The target is a GyrI-like domain-containing protein from Spirosoma: MTTDAQVQPLTLVPKTIPPFTALVSSLRTTLKRLHECEPVMQALYGEAARLNLIINGPSQWHYTGASGDDNQEFQLDVVLPIQQTGAPSEVCSYKELPGFSCVSHVYTGPWTDMPAVYDRVFAQFYRDGYTEGNIVREIHTVVDMNDPAKCVTEVQVGIIR

The starting design is a 63-residue minibinder: MSRRRREELIQLYEMFMAMFGIIFAERGRKKNYDDPEYRERFDKLFKELLERFEKKLEEFLKR

Predicted complex (target, then binder):
């Protein structure tokens, strides 16, 4: 087990993410029930295609109210940025996502390293003295299955102040 | 493979990447950071989900 003192430092970049328009699919779930997001994800991309929406950014995964208890429910939002809203959907919601104050780390490399990436992010978050808000966002900026070293994933940890 | 089939595969990877990320983000939160027994429970959740991913990938590739 790696302690905070032994975890390799990284730089967290403070950001204020502007509001944006998205197609969103949501569920309340727990860590033990994460497989429940499988139909939610499929429904989201299916609806975007059916509605001829212009996707204008990578997919994002927002989780709200997570507590570290593997039985505690939290909200999971699967978010597709879109250029503008279209016809109504019975299975997904259009949302104007609010401005979001966070610290950010952009990781380039294979997703199999993401456990270590998150350890470094949170260790550094606490070393830097930030107070955690209730939202974490993961953005899949580049997915390259032929060359995993080229994948780019951004982690945004919400902050208070 | 076709463009549509490639898009489906990318979406499968993105979904499981996100689920893995959520597990490890929760494992890393400060209140549980120094508890090795608690961290082992999250590693078990990761392993179970990885097995599910491998099964889904096998099913996808057979189509």

The binder lays its first helix across a site lined by the target's Leu34, Trp61, Tyr63, Phe74, Trp111 and Tyr118. Around this largely aromatic surface, the target's acidic Glu38, Asp70, Asp119 and Glu132 pair with basic binder side chains. All structures and binding outcomes here are computed predictions, not measurements. Each trial alters the best design so far, called the parent, and is compared with it.

## Trial 1

What does I22P+R29A+Y33F do to the starting design?

The modelled interface deteriorates sharply, and the variant cannot be placed reliably. In the parent, binder Ile22 sits among target Leu34, Tyr63, Phe74 and Leu76, while binder Arg29 and Tyr33 make polar contacts with target Glu132 and Asp4, respectively. Proline may distort the first helix, though its effect cannot be separated from the others.

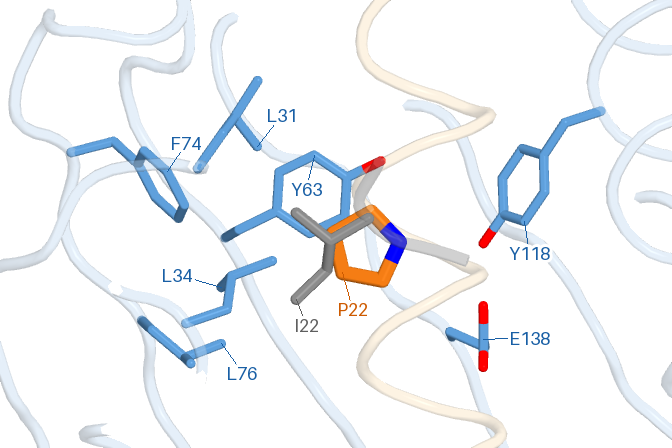
I22P overlaid on the parent's pose near target Leu34, Tyr63 and Phe74, with the old side chain gray, the new one orange and target residues blue. Each close-up shows one of several predicted models, with close polar atoms joined by dashes; the text follows the consensus of the predictions, so the two can differ.

## Trial 2

How does A18D fare on its own?

Computed binding goes down steeply, leaving no dependable model of the complex. Binder Ala18 rests against target Trp61. Aspartate probably brings too much bulk to this spot, along with a charge that is costly to bury.

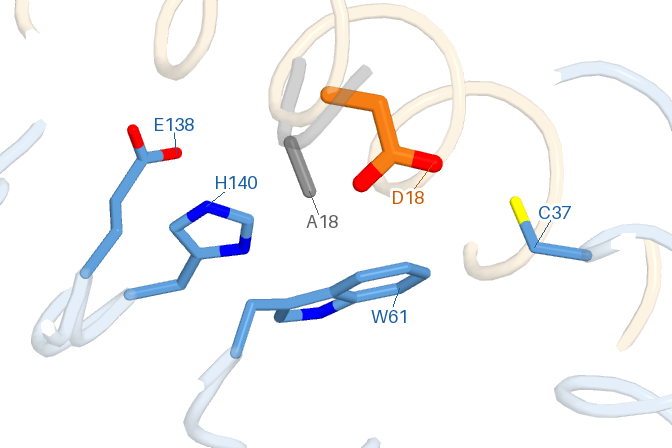
A18D, superimposed on the parent's pose, with target Trp61, Glu138 and His140.

## Trial 3

What follows from E26L+R29I+L45A?

The modelled interface deteriorates badly, and the binder's position becomes uncertain. The substitutions remove binder Glu26's hydrogen bonds to the backbone of target Ser67 and Gly68, binder Arg29's salt bridge to target Glu132, and the leucine lying against target Leu31 and Lys32. Which change matters most is unresolved.

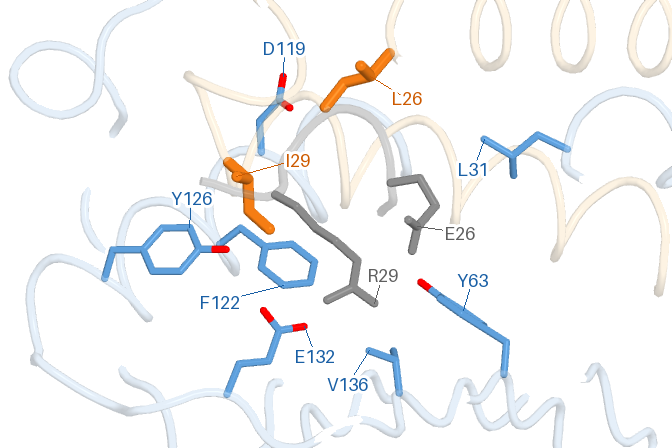
E26L and R29I laid onto the parent's pose beside target Leu31, Phe122 and Glu132.

## Trial 4

Where does K30L+Y33S+P36M take computed binding?

It goes far down, with no trustworthy placement of the binder. In the parent, binder Lys30 touches target Tyr126, and binder Tyr33 meets target Thr3 and Asp4. Binder Pro36 has no consistent partner but may help start the third helix, so either lost contacts or altered shape could be responsible.

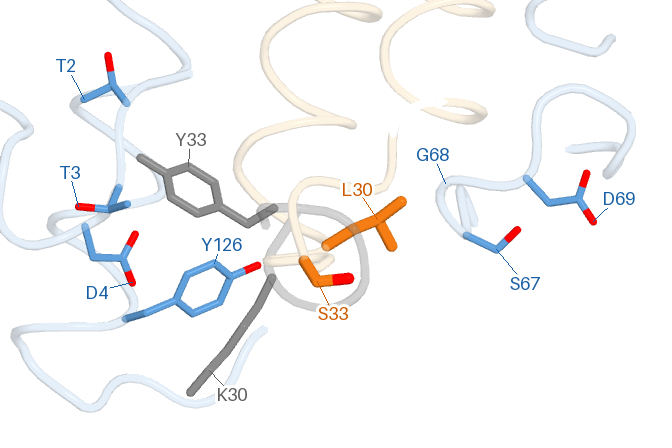
K30L and Y33S on the parent's pose, with target Thr3, Asp4 and Tyr126.

## Trial 5

What is the effect of M19Q+I22V+Y33K?

Computed binding holds about level, and the parent stays. Binder Gln19 adds hydrogen bonds to target Glu38 and the His35 backbone, and binder Lys33 forms a salt bridge with target Asp4. The shorter Val22 no longer reaches target Leu76. Polar gains may offset reduced packing.

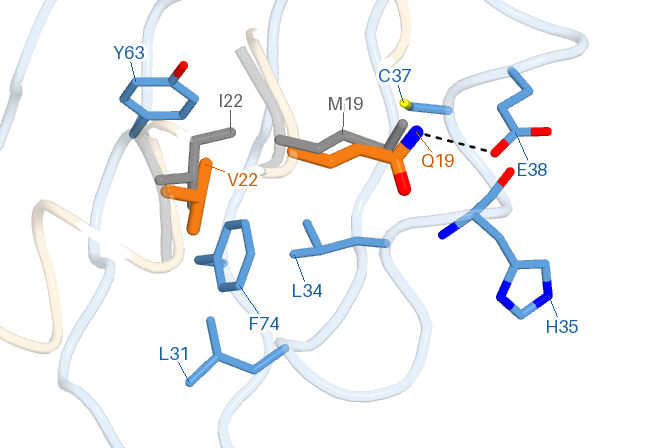
M19Q and I22V with target Leu34, His35, Glu38 and Phe74.

## Trial 6

How does M17Q+I22A+F42V compare with the parent?

The modelled interface is about as good, so nothing is carried forward. Binder Gln17 keeps methionine's contacts with target Trp111 and His140 and adds a hydrogen bond to Thr153. Binder Ala22 loses target Leu76 but retains its other neighbours, while binder Val42 only grazes target Leu31. In this combination, smaller side chains seem tolerable at 22 and 42.

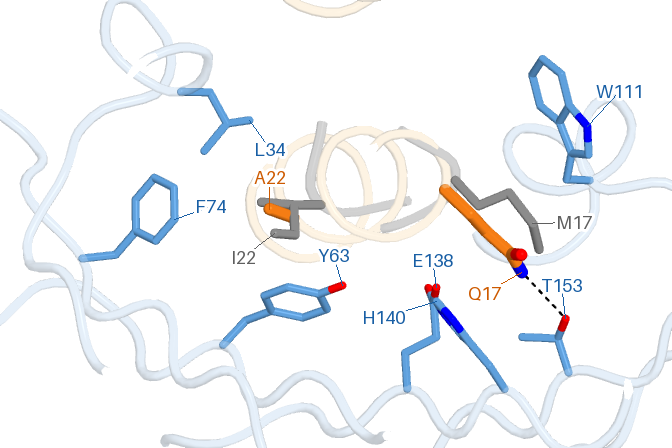
M17Q and I22A among target Tyr63, Phe74, Trp111 and Thr153.

## Trial 7

What happens with M15N+E26V+G28A?

The modelled interface improves, and this variant becomes the parent. Where binder Met15 offered only packing, Asn15 hydrogen-bonds to the backbone of target Cys37, Glu38 and Met41 while still touching Trp61. Binder Val26 gives up glutamate's hydrogen bonds but stays against target Leu31 and Ala66. Binder Ala28 settles against target Tyr118 and Phe122, where glycine made little contact.

An amide suits exposed backbone groups, and alanine favors a helix more than glycine does. Both could help, but no substitution can be credited alone.

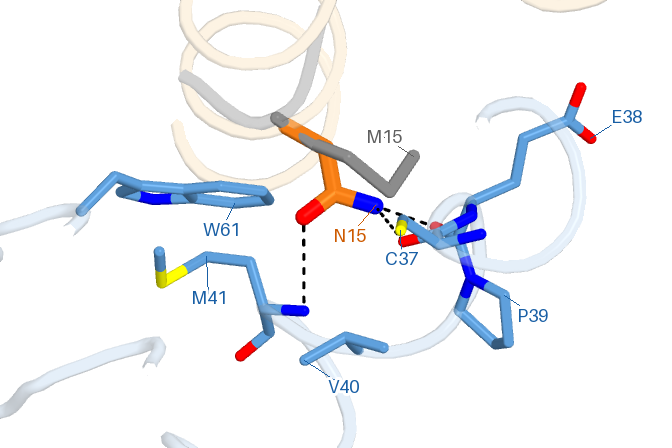
M15N beside target Cys37, Glu38, Met41 and Trp61.

## Trial 8

How does the new parent respond to F24L+R27L+Y33M?

Computed binding drops a long way, and no reliable arrangement emerges. Binder Phe24 had covered target Met114, Pro115 and Tyr118, while binder Arg27 bonded to the target's Pro115 backbone and Asp119 side chain. Binder Tyr33 was only marginally engaged, so losing the ring at 24 and the charge at 27 is a plausible, unproven cause.

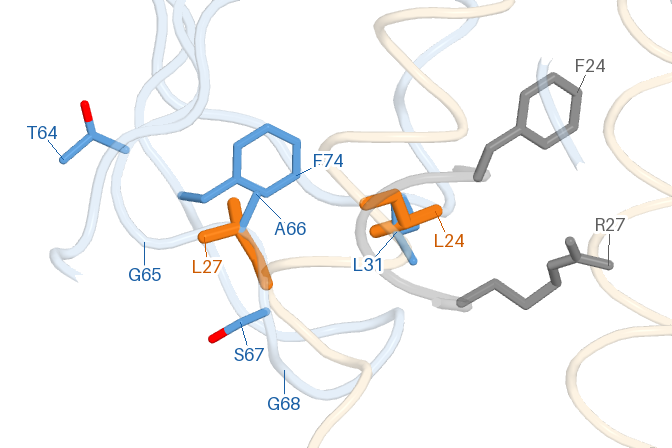
F24L and R27L overlaid on the parent's pose, with target Leu31, Ala66 and Phe74.

## Trial 9

What does the single substitution A18G do?

Computed binding goes up, and Gly18 is carried forward. Alanine's contact with target Trp61 gives way to a hydrogen bond between the binder backbone and target Tyr63. Nearby, binder Asn15 gains a bond to the target's Val40 backbone, and binder Met17 reaches target His140. Glycine usually costs helix stability, but removing the methyl group may let this helix seat more closely.

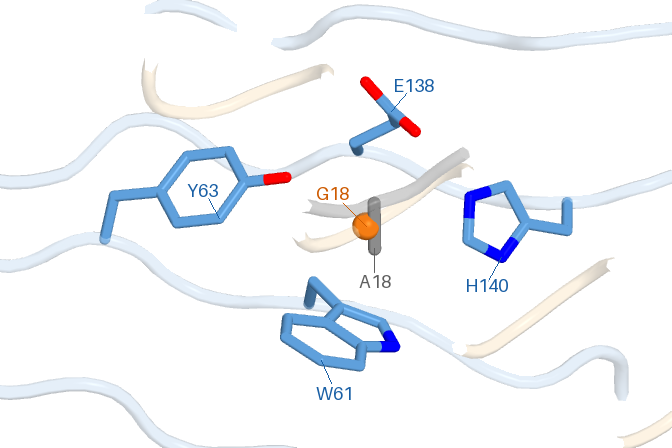
A18G with target Trp61, Tyr63, Glu138 and His140.

## Trial 10

What comes of Y13M?

The modelled interface is essentially unchanged, and the parent is kept. Binder Met13 touches target Trp111 and Met145 just as tyrosine does, suggesting that nonpolar surface matters more here than the ring or its hydroxyl.

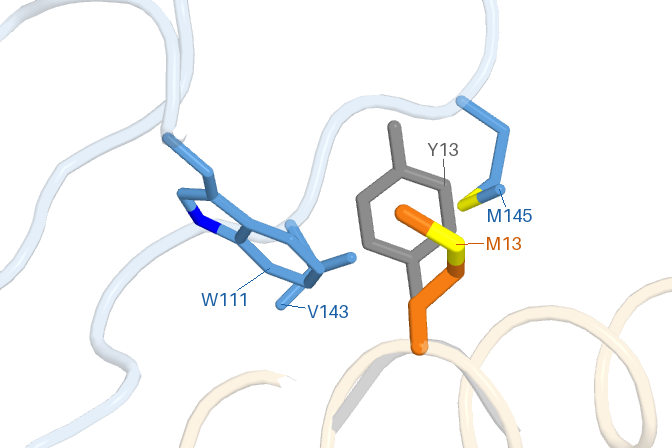
Y13M next to target Trp111, Val143 and Met145.

## Trial 11

How does R29K affect computed binding?

It stays much the same, so the binder keeps Arg29. Lysine preserves the salt bridge with target Glu132, the hydrogen bond to the Ala66 backbone and the contact with Phe122. Either long, positive side chain appears to serve.

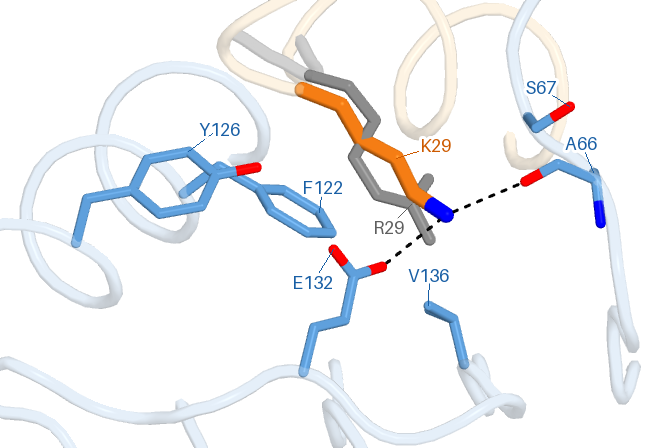
R29K with target Ala66, Phe122 and Glu132.

## Trial 12

What does I22V do by itself?

Computed binding is steady, and the parent remains. Binder Val22 loses isoleucine's contact with target Ala66 but still nestles among Leu31, Leu34, Tyr63 and Phe74, adding a backbone hydrogen bond to that tyrosine. The pocket seems to accept either branched residue.

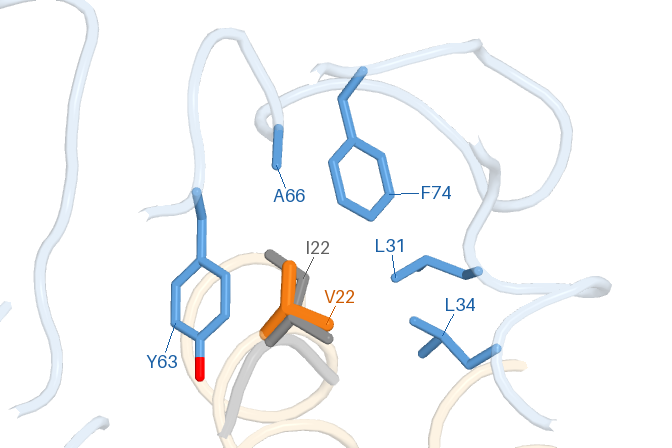
I22V among target Leu31, Leu34, Tyr63 and Phe74.

## Trial 13

How does E14I+A25V+F46Y turn out?

The modelled interface deteriorates, and the variant is set aside. Binder Ile14 gains contact with target Trp61 but cannot reproduce glutamate's hydrogen bonds to target Tyr45 and Ser59. Binder Val25 reaches target Tyr63 and Val136, while binder position 46 switches from target Trp111 to Pro115. The lost hydrogen bonds may outweigh the new packing, although the other substitutions could contribute.

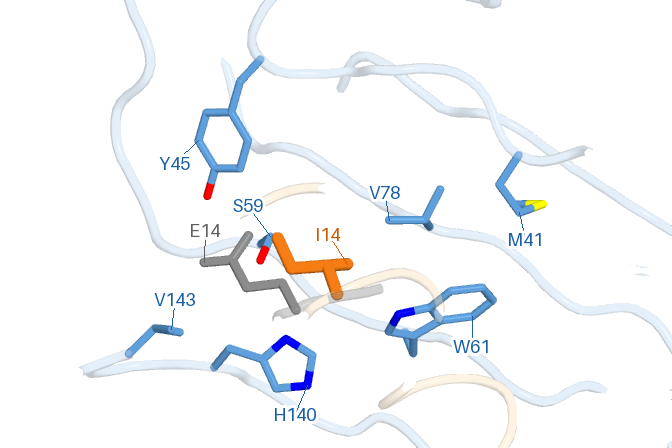
E14I near target Tyr45, Ser59, Trp61 and His140.

## Trial 14

What results from Q11E+M17A+R27K?

There is little change in computed binding, and the parent stands. Binder Glu11 still leans on target Tyr45, and binder Lys27 maintains the salt bridge to target Asp119, though without arginine's bond to the Pro115 backbone. Binder Ala17 keeps target His140 but loses Trp111. The surviving contacts apparently suffice.

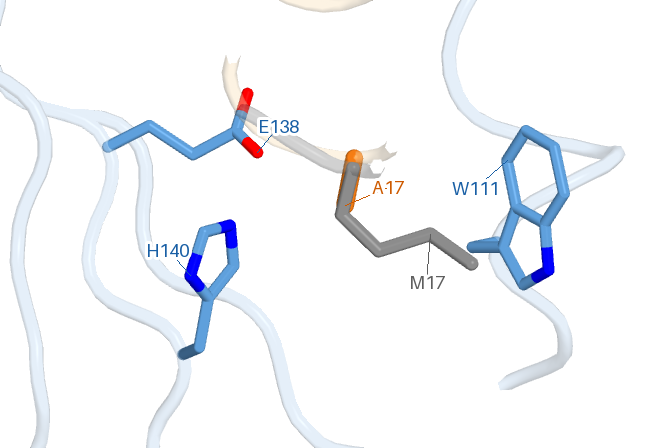
M17A with target Trp111, Glu138 and His140.

## Trial 15

What does M19D+G21S+I22Y do to the modelled interface?

It deteriorates severely, with no credible bound position. Aspartate puts a negative charge where binder Met19 meets target Cys37, Trp61 and the acidic Glu38. Serine adds bulk near target Tyr63, and tyrosine may overfill the pocket holding binder Ile22. Repulsion and crowding are both plausible, but this trial cannot distinguish them.

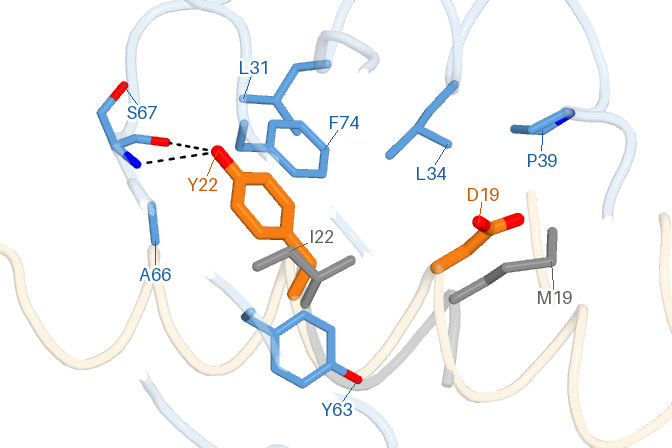
M19D and I22Y placed on the parent's pose, with target Leu34, Pro39, Tyr63 and Phe74.

## Trial 16

How does M17A behave alone?

Computed binding remains about level, so the substitution is not kept. Binder Ala17 again touches target His140 without reaching Trp111, and binder Phe46 and Leu50 also lose that tryptophan. Methionine's length appears dispensable here.

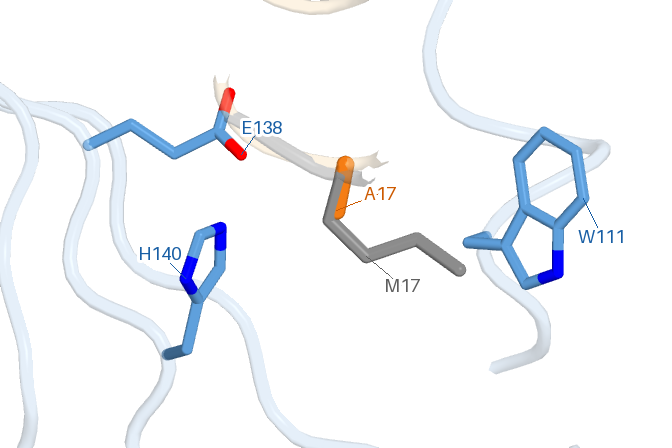
M17A beside target Trp111, Glu138 and His140.

## The resulting design

The best design is the one from trial 9, carrying M15N+A18G+E26V+G28A: MSRRRREELIQLYENFMGMFGIIFAVRARKKNYDDPEYRERFDKLFKELLERFEKKLEEFLKR

Its complex is predicted with confidence, and its computed binding is far better than that of the starting design.

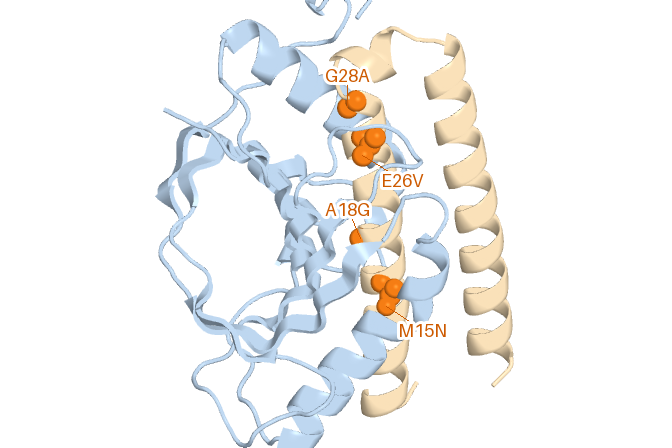
The whole final complex, with the target pale blue, the binder pale orange and side chains that differ from the start as orange spheres.

The predictions favor a first helix that sits close to the target's aromatic surface. The clearest evidence is at binder position 18, facing target Trp61 and Tyr63, where glycine outperforms alanine and aspartate does far worse. Binder Asn15, Val26 and Ala28 are favored as a group, supplying hydrogen bonds to the target backbone and compact nonpolar contacts.

The models also support a modest hydrophobic residue at binder position 22, and arginine or lysine at 27 and 29 to meet target Asp119 and Glu132. Binder Glu14 and Phe24 look worth keeping, though each is changed only alongside other residues. There is more freedom at 13, which accepts methionine, and at 17, which accepts alanine. The predictions argue against aspartate at 18 and, less certainly because the evidence comes from combined substitutions, against aspartate at 19, proline or tyrosine at 22, and removing the positive charge at 27 or 29.